The target is an HTH HARE-type domain-containing protein from Bacteroidota.

Target sequence: MLNKLTLHEAIIEVLESKPGKKATTQEIASEINSKKLYIRKDKQQLPAYQVMMRTKLAKGRYHHLFDFMEPDIVKLKNIYTLK

Starting nanobody, numbered sequentially along its chain: EVQLVESGGGLVQPGGSLRLSCAASGFSISDHVMSWVRQAPGKGLEWVSYITRILGTTNYADSVKGRFTISRDNSKNTLYLQMNSLRAEDTASYYCARYDLDRVRYDVWGQGTLVTVSS

Modelled complex:
Amino acid sequence: MLNKLTLHEAIIEVLESKPGKKATTQEIASEINSKKLYIRKDKQQLPAYQVMMRTKLAKGRYHHLFDFMEPDIVKLKNIYTLK
Amino acid sequence: EVQLVESGGGLVQPGGSLRLSCAASGFSISDHVMSWVRQAPGKGLEWVSYITRILGTTNYADSVKGRFTISRDNSKNTLYLQMNSLRAEDTASYYCARYDLDRVRYDVWGQGTLVTVSS
């Protein structure tokens, strides 16, 4: 089954429902897995470090979407409202 | 051709209700974050509400929270805004808009529907 969401899109979906639009990488991974928002090709559970890799690292590719607060908090930037 | 068409605007008294519709064509609304944005006469654009693509999480500007409800009907490819307890300050043209996550902006807009709240 093809994923309807990329990993960064699944992270966005999770964070939208959280108080302050932030959560730990573990909380995000757990919710993605339990709701099947993103399924790895090998079908293994998404680990928290892959959430960190996508949001903090990935050569900064997704820093326009996320703030990373050490050690493990991801916060969704306000991307849908007008400025 | 990608298109958004709003309808349901009109003149209503304070405390009244209206339901706005936004019919989409050329794409599926379930594939995008969709928003309502309004513009009061002589003012800038004000974001009102959005709904997310998969979980359907909704968010609202503080000024409308508890009074307005965004929803969608994917089978009709239509976005809705239920507006209750309307106030004079809700008077505006209401637009629906499609979000482009890659460009981090709204890329498709309707032409708007006017809501006037007046005694």
């Amino acid at each position: 089954m093809l994923n309807k969401l990329t990993l960064h899109e699944a992270i966005i979906e999770v964070l939208e429902s959280k108080p302050g639009k932030k959560a730990t990488t573990q909380e995000i991974a757990s919710e993605i897995n339990s709701k099947k928002l993103y399924i790895r090709k090998d079908k293994q559970q998404l680990p928290a470090y892959q959430v960190m890799m996508r949001t903090k690292l990935a050569k900064g590719r997704y820093h326009h979407l996320f703030d990373f607060m050490e050690p493990d908090i991801v916060k969704l930037k306000n991307i849908y409202t007008l400025k | 051709e990608v298109q958004l068409v709003e309808s349901g605007g009109g003149l209503v008294q304070p405390g009244g209700s209206l339901r706005l519709s936004c019919a989409a064509s050329g794409f599926s609304i379930s594939d995008h974050v969709m928003s309502w944005v309004r513009q009061a006469p002589g003012k800038g654009l004000e974001w009102v509400s959005y709904i997310t693509r998969i979980l359907g999480t909704t968010n609202y500007a503080d000024s409308v929270k508890g009074r307005f409800t965004i929803s969608r009907d994917n089978s009709k490819n239509t976005l809705y805004l239920q507006m209750n307890s309307l106030r004079a300050e809700d008077t505006a043209s209401y637009y629906c808009a499609r979000y482009d996550l890659d460009r981090v902006r709204y890329d498709v807009w309707g032409q708007g529907t006017l809501v006037t709240v007046s005694s």

All structures and binding effects described here are computed, and none has been tested by experiment.

## Round 1: Y99S

The binder's Y99, in CDR3, packs against target I79 and Y80 and hydrogen-bonds to the I79 backbone. Relative to the starting design, Y99S makes the predicted interaction much weaker. The model finds no reliable binding pose. Serine is probably too small to cover the two target side chains, and the starting design remains the current lead.

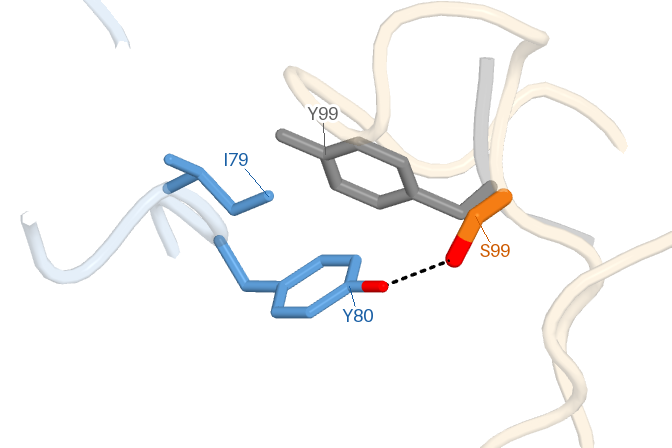
Y99S beside target I79 and Y80, with the old side chain in gray, the new one in orange and target residues in blue. The close-ups each come from a single predicted structure, whose polar contacts are dashed; the discussion ignores those that don't recur across predictions.

## Round 2: Y50E + L55V + L101V

In CDR2, Y50 hydrogen-bonds to target E16 and K21 and lies against E16 and Y80, while L55 contacts target E13 and L37. In CDR3, L101 touches target E9 and I12. For this binder, Y50E + L55V + L101V is predicted to hinder binding greatly. No dependable pose emerges. A glutamate near target E16 could be repelled, and the valines shorten two packing side chains, but these effects cannot be separated.

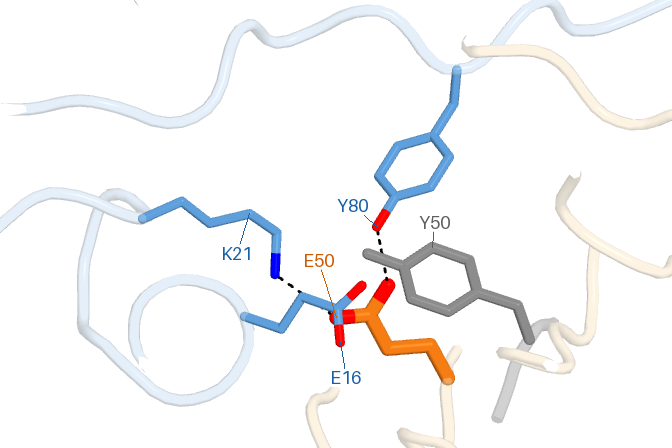
Y50E with target E16, K21 and Y80.

## Round 3: R53S + Y99R + V104P

The binder's R53, in CDR2, forms a salt bridge with target E9, packs against L5 and makes a backbone hydrogen bond to E13. Y99 covers target I79 and Y80, and V104 in CDR3 grazes target H64. Together, these mutations badly hurt predicted binding. The complex cannot be modeled with confidence, so lost packing, the relocated charge and a loop stiffened by proline are all possible causes.

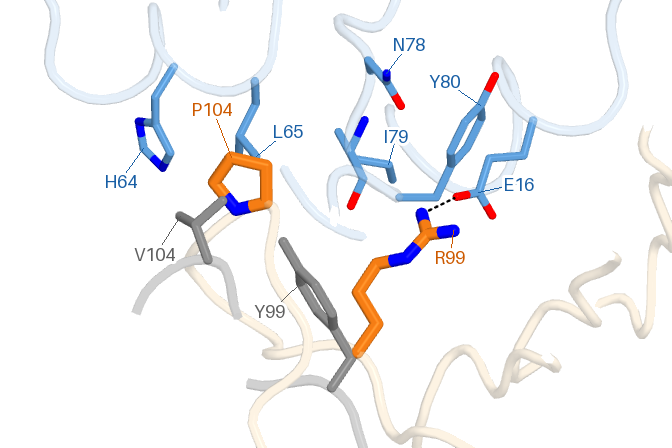
Y99R + V104P among target E16, H64, L65, N78, I79 and Y80.

## Round 4: R53M

R53M replaces only the arginine that pairs with target E9 and rests on L5. Swapping in methionine is expected to leave the nanobody a stronger binder. M53 packs against target L5, E9 and E13, and binder V104 gains contact with target I79. The salt bridge disappears, as do a few contacts elsewhere, including a hydrogen bond from binder Y106 to the target's Y80 backbone.

Exposed salt bridges often contribute little because water competes for both charges. A flexible, nonpolar chain may make better use of L5 and the carbon portions of the glutamates. The R53M design becomes the current lead.

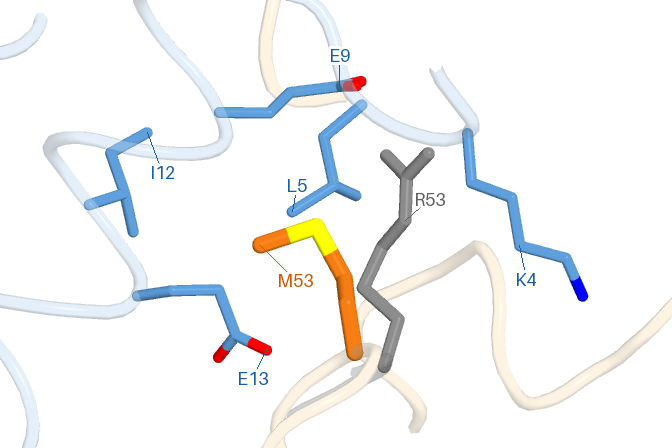
R53M with target K4, L5, E9, I12 and E13.

## Round 5: D31I

The binder's D31, in CDR1, makes only glancing contact with target K4. The D31I variant is predicted to be a stronger binder than the current lead. I31 packs against K4, and binder L55 gains contact with target K35. Although lysine ends in a charge, its stem is hydrocarbon, which isoleucine probably covers better than aspartate can. D31I is carried forward with R53M.

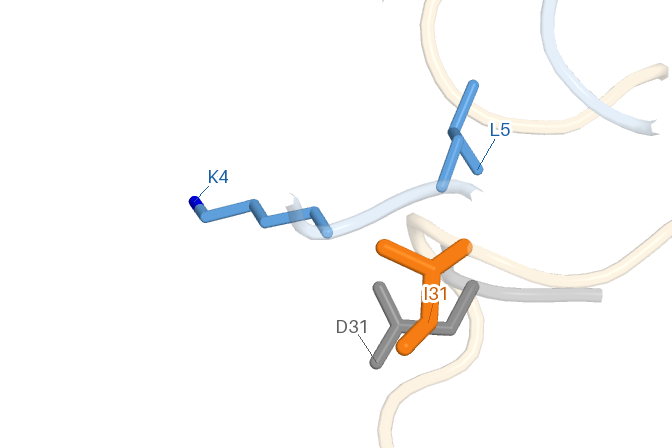
D31I next to target K4 and L5.

## Round 6: Y50L + L55V + Y106V

Binder Y50 contacts target E16, K21 and Y80, L55 lies against target E13, K35 and L37, and Y106 in CDR3 rests on target L82. Once Y50L + L55V + Y106V is introduced, the modeled interaction weakens sharply. L50 keeps only the Y80 contact, V55 no longer reaches K35, and V106 hardly meets L82. Each side chain is smaller than its predecessor, so the losses may add up.

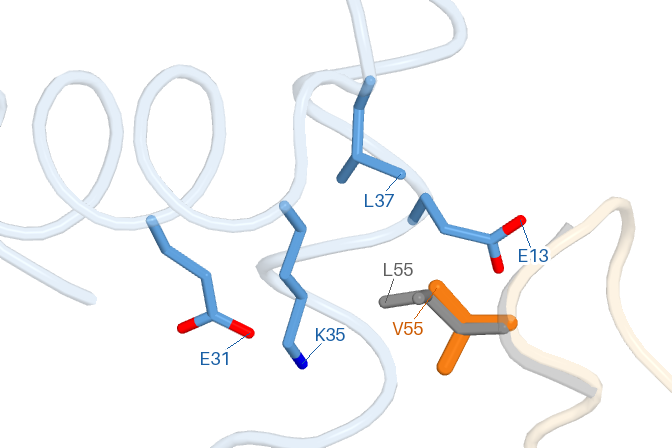
L55V with target E13, E31, K35 and L37.

## Round 7: Y50A

Y50A removes the binder ring that lies against target E16 and Y80, along with the hydroxyl that bonds to E16 and K21. Relative to the current lead, it makes the predicted interaction much weaker. A50 still touches Y80. Binder W47 now also reaches Y80, and binder N59 hydrogen-bonds to E16, but V104 loses target I79. In this sequence, the neighbors apparently cannot make up for the tyrosine.

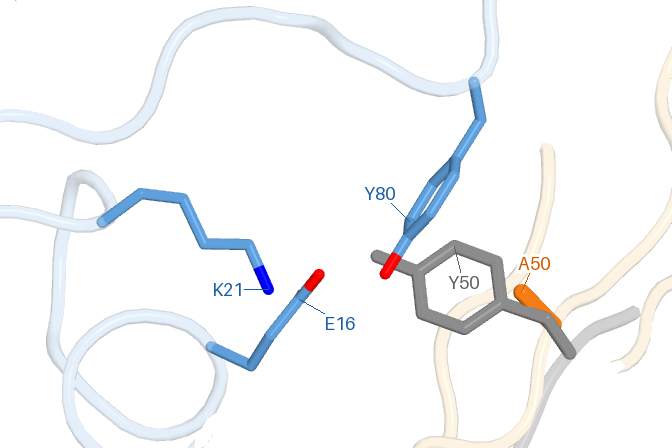
Y50A with target E16, K21 and Y80.

## Round 8: T57Y

The binder's T57, in CDR2, packs against target E16. For this binder, T57Y is predicted to hinder binding. Y57 keeps E16, adds contact with target S17 and hydrogen-bonds to target K35. These gains do not explain the result, and they show that more contacts need not mean a better design. T57 stays.

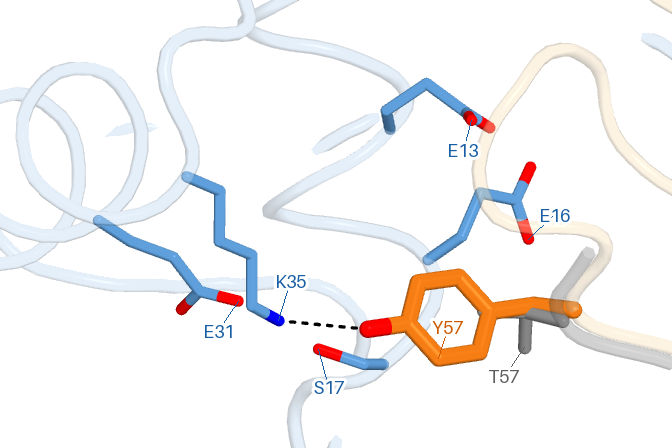
T57Y among target E13, E16, S17, E31 and K35.

## Round 9: Y50F + I54L + L101G

Binder Y50 hydrogen-bonds to target E16 and K21. I54, in CDR2, packs against target K4 and L5 and bonds through its backbone to E13, while L101 touches target I12. This combination severely hurts predicted binding. F50 preserves the ring packing but loses both hydrogen bonds, L54 keeps the same contacts, and G101 gives up I12. The missing hydroxyl and the loss of packing at 101 are plausible causes, though neither is isolated.

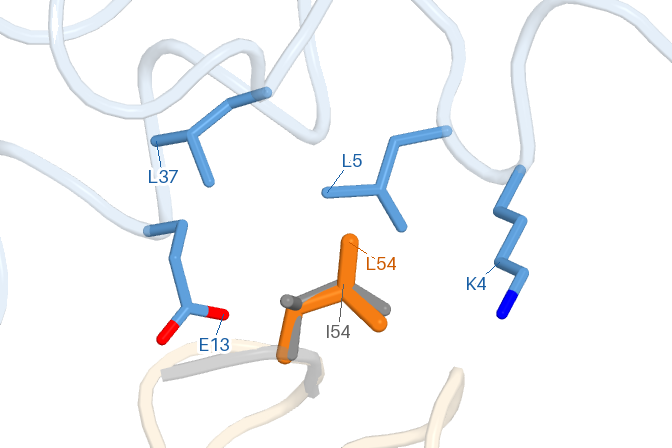
I54L with target K4, L5, E13 and L37.

## Round 10: M53S + Y99L + D102L

In the current lead, M53 spans target L5, E9, I12 and E13, and Y99 covers target I79 and Y80. D102, in CDR3, hydrogen-bonds to target H8 and through its backbone to H64, but sits near the like charge of E9. Swapping in all three mutations is expected to leave a far weaker binder. S53 trades its packing for a hydrogen bond to E13, L99 retains only Y80, and L102 loses H8. Any relief of repulsion at 102 seems to be outweighed by the combined losses.

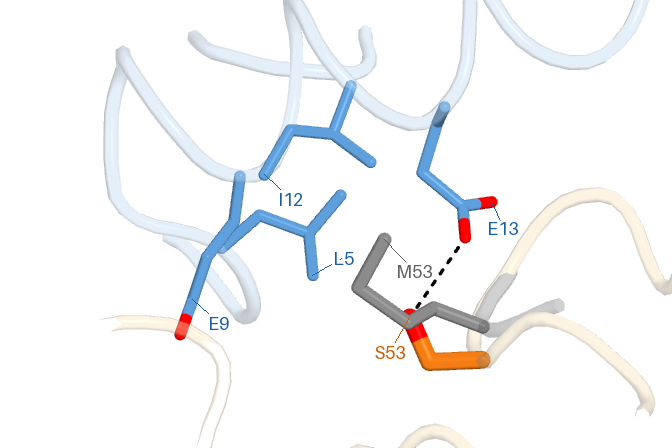
M53S with target L5, E9, I12 and E13.

## Round 11: I31D + Y99V + D102S

Binder I31 packs against target K4, Y99 against target I79 and Y80, and D102 bonds to target H8 and H64. The I31D + Y99V + D102S variant is a much weaker predicted binder than the current lead. D31 only brushes K4, V99 loses I79, and S102 keeps just the backbone bond to H64. Reversing round 5 probably accounts for part of the decline, and the shorter CDR3 side chains may add to it.

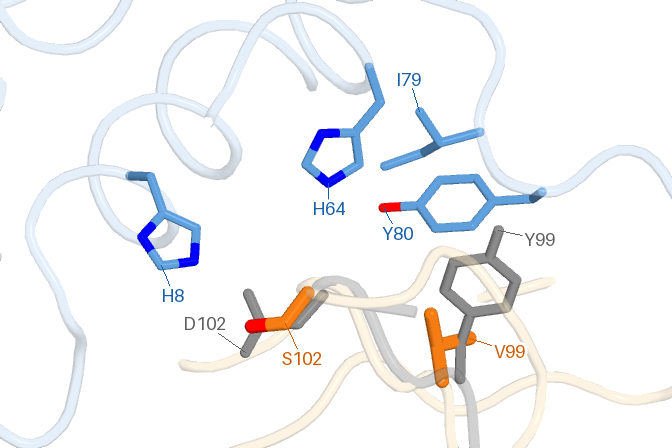
Y99V + D102S with target H8, H64, I79 and Y80.

## Round 12: T52Y

The binder's T52, in CDR2, hydrogen-bonds to target E13 and packs against E16. Once T52Y is introduced, the predicted interaction weakens greatly. The model cannot settle on a pose. Threonine holds its hydroxyl close to the backbone, whereas tyrosine carries it beyond a bulky ring that probably does not fit against this target helix.

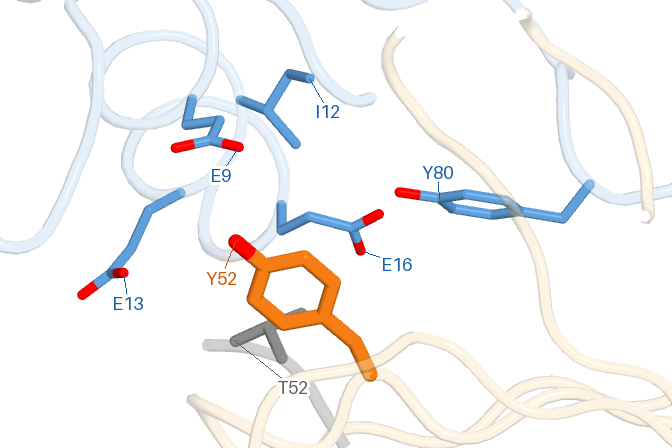
T52Y among target E9, I12, E13, E16 and Y80.

## Round 13: I54L + D102P + Y106N

Binder I54 contacts target K4, L5 and E13, D102 bonds to target H8 and H64, and Y106 lies on target L82. Relative to the current lead, the three mutations make the modeled interaction far weaker. L54 again preserves its contacts, but P102 loses H8 and N106 scarcely reaches L82. The visible losses are in CDR3, although a cost from I54L cannot be excluded.

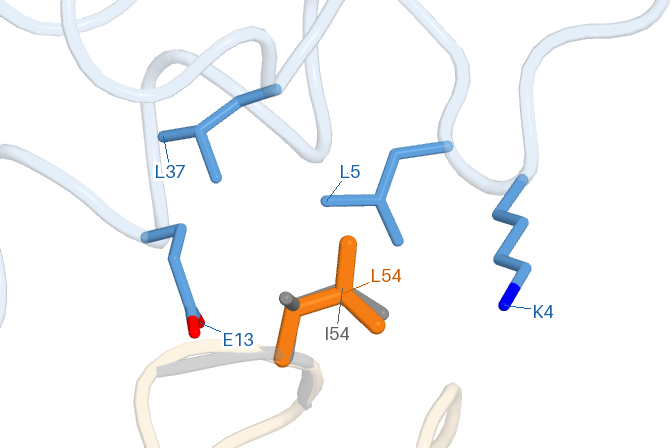
I54L beside target K4, L5, E13 and L37.

## Round 14: M53K

Binder M53 packs against target L5, E9, I12 and E13. For this binder, M53K is predicted to hinder binding severely. K53 forms a salt bridge with E9 and a backbone hydrogen bond to E13, but stops packing against I12 and E13. Binder I31, L55 and D102 also lose their contacts with target K4, K35 and H8, respectively. As with arginine, pairing with E9 appears to be worth less than methionine's nonpolar fit.

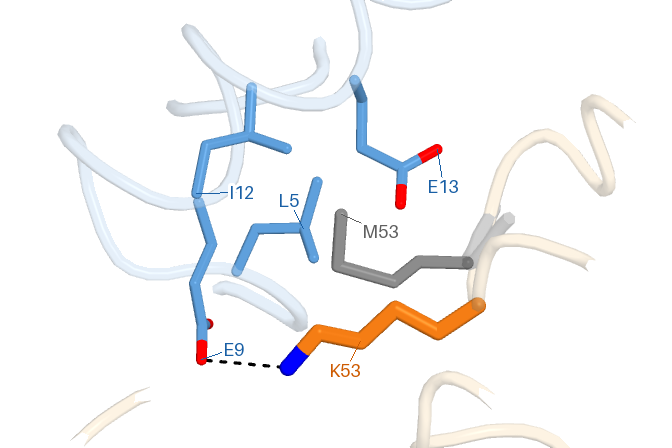
M53K with target L5, E9, I12 and E13.

## Round 15: V33W

The binder's V33, in CDR1, rests on target Y80. Replacing it with tryptophan greatly hurts predicted binding. W33 contacts target I12, E16 and I79 instead, while binder W47 picks up Y80 and L55 loses target K35. The contacts offer no clear explanation, but the large ring may disturb a close fit that valine allows.

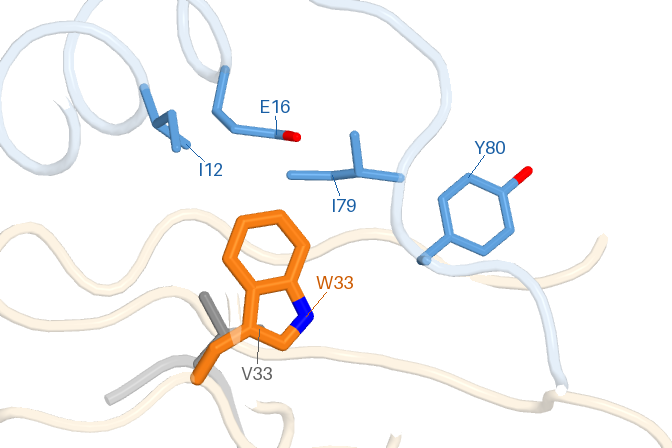
V33W among target I12, E16, I79 and Y80.

## Round 16: Y50A + Y99L + D100N

Binder Y50 bonds to target E16 and K21, and Y99 bonds to the target's I79 backbone, with both rings touching Y80. D100, in CDR3, has no lasting contact with the target. Swapping in Y50A + Y99L + D100N is expected to leave the nanobody a stronger binder. A50 touches Y80, and L99 packs against I79 and Y80 without the backbone bond. Binder W47 reaches Y80, and binder N59 takes over the hydrogen bonds to both E16 and K21. N100 remains out of steady contact.

Y50A alone was strongly unfavorable in round 7, where N59 gained only E16, and Y99L belonged to an unfavorable set in round 10. Shrinking both tyrosines may let the binder settle differently around Y80, or removing the charge at 100 may alter CDR3. No variant separates these possibilities, and all three mutations enter the current lead together.

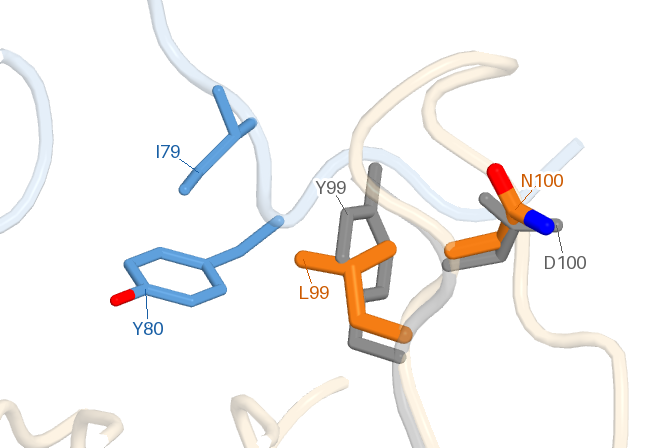
Y99L + D100N near target I79 and Y80.

## Round 17: M53E

Binder M53 still lies across target L5, E9, I12 and E13. The M53E variant is predicted to be a far weaker binder than the current lead. E53 packs only against L5 and, despite a backbone bond to E13, brings a negative charge close to both E9 and E13. Repulsion probably compounds the lost packing, so methionine stays.

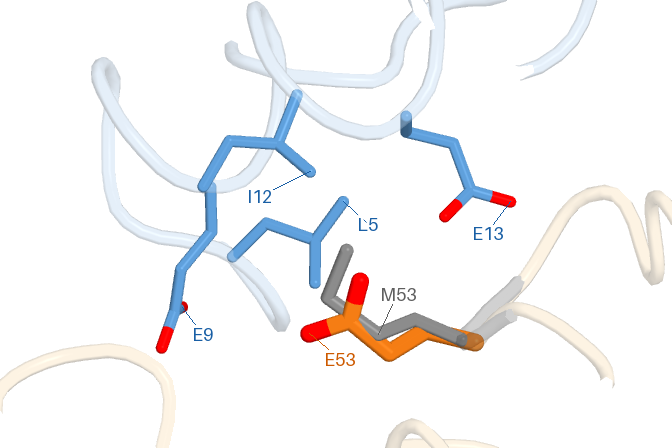
M53E with target L5, E9, I12 and E13.

## What the target wants

The best design is that of round 16, which carries D31I + Y50A + R53M + Y99L + D100N. Its interface is modeled with confidence, and its predicted binding is far better than that of the starting nanobody.

Final sequence: EVQLVESGGGLVQPGGSLRLSCAASGFSISIHVMSWVRQAPGKGLEWVSAITMILGTTNYADSVKGRFTISRDNSKNTLYLQMNSLRAEDTASYYCARLNLDRVRYDVWGQGTLVTVSS

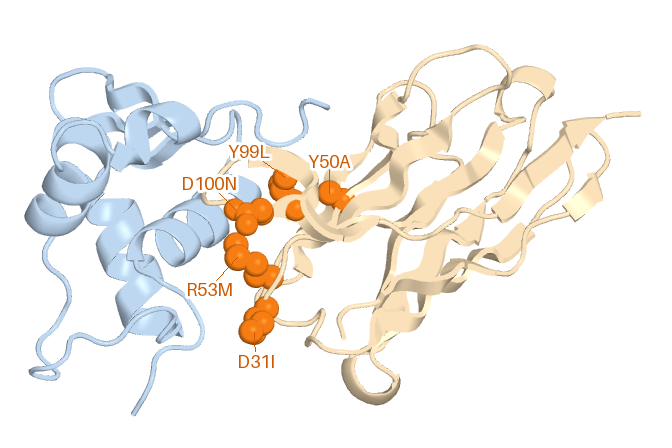
The final complex, with the target in pale blue, the binder in pale orange and side chains that differ from the start as orange spheres.

Around target K4, L5 and the helix bearing E9, I12 and E13, the predictions favor nonpolar packing despite the many charges. Methionine at binder position 53 and isoleucine at 31 have the clearest support, since each was introduced alone. Binder I54, L55 and L101 extend this packing, while the small T52 and the CDR2 backbone supply hydrogen bonds to target E13.

Around target I79, Y80 and L82, the predictions favor hydrophobic cover from binder V33, V37, W47, L99, V104 and Y106. Target E16 and K21 appear to need a hydrogen-bonding partner, either binder Y50 or N59, and alanine at 50 is favored only in the company of L99 and N100. Binder D102 provides a bond to target H8, though it was never changed alone.

The predictions argue against charged side chains at binder position 53, serine at 99, and large aromatic rings at 33, 52 and 57. They also caution against shortening several packing side chains at once unless neighboring residues can take over their contacts.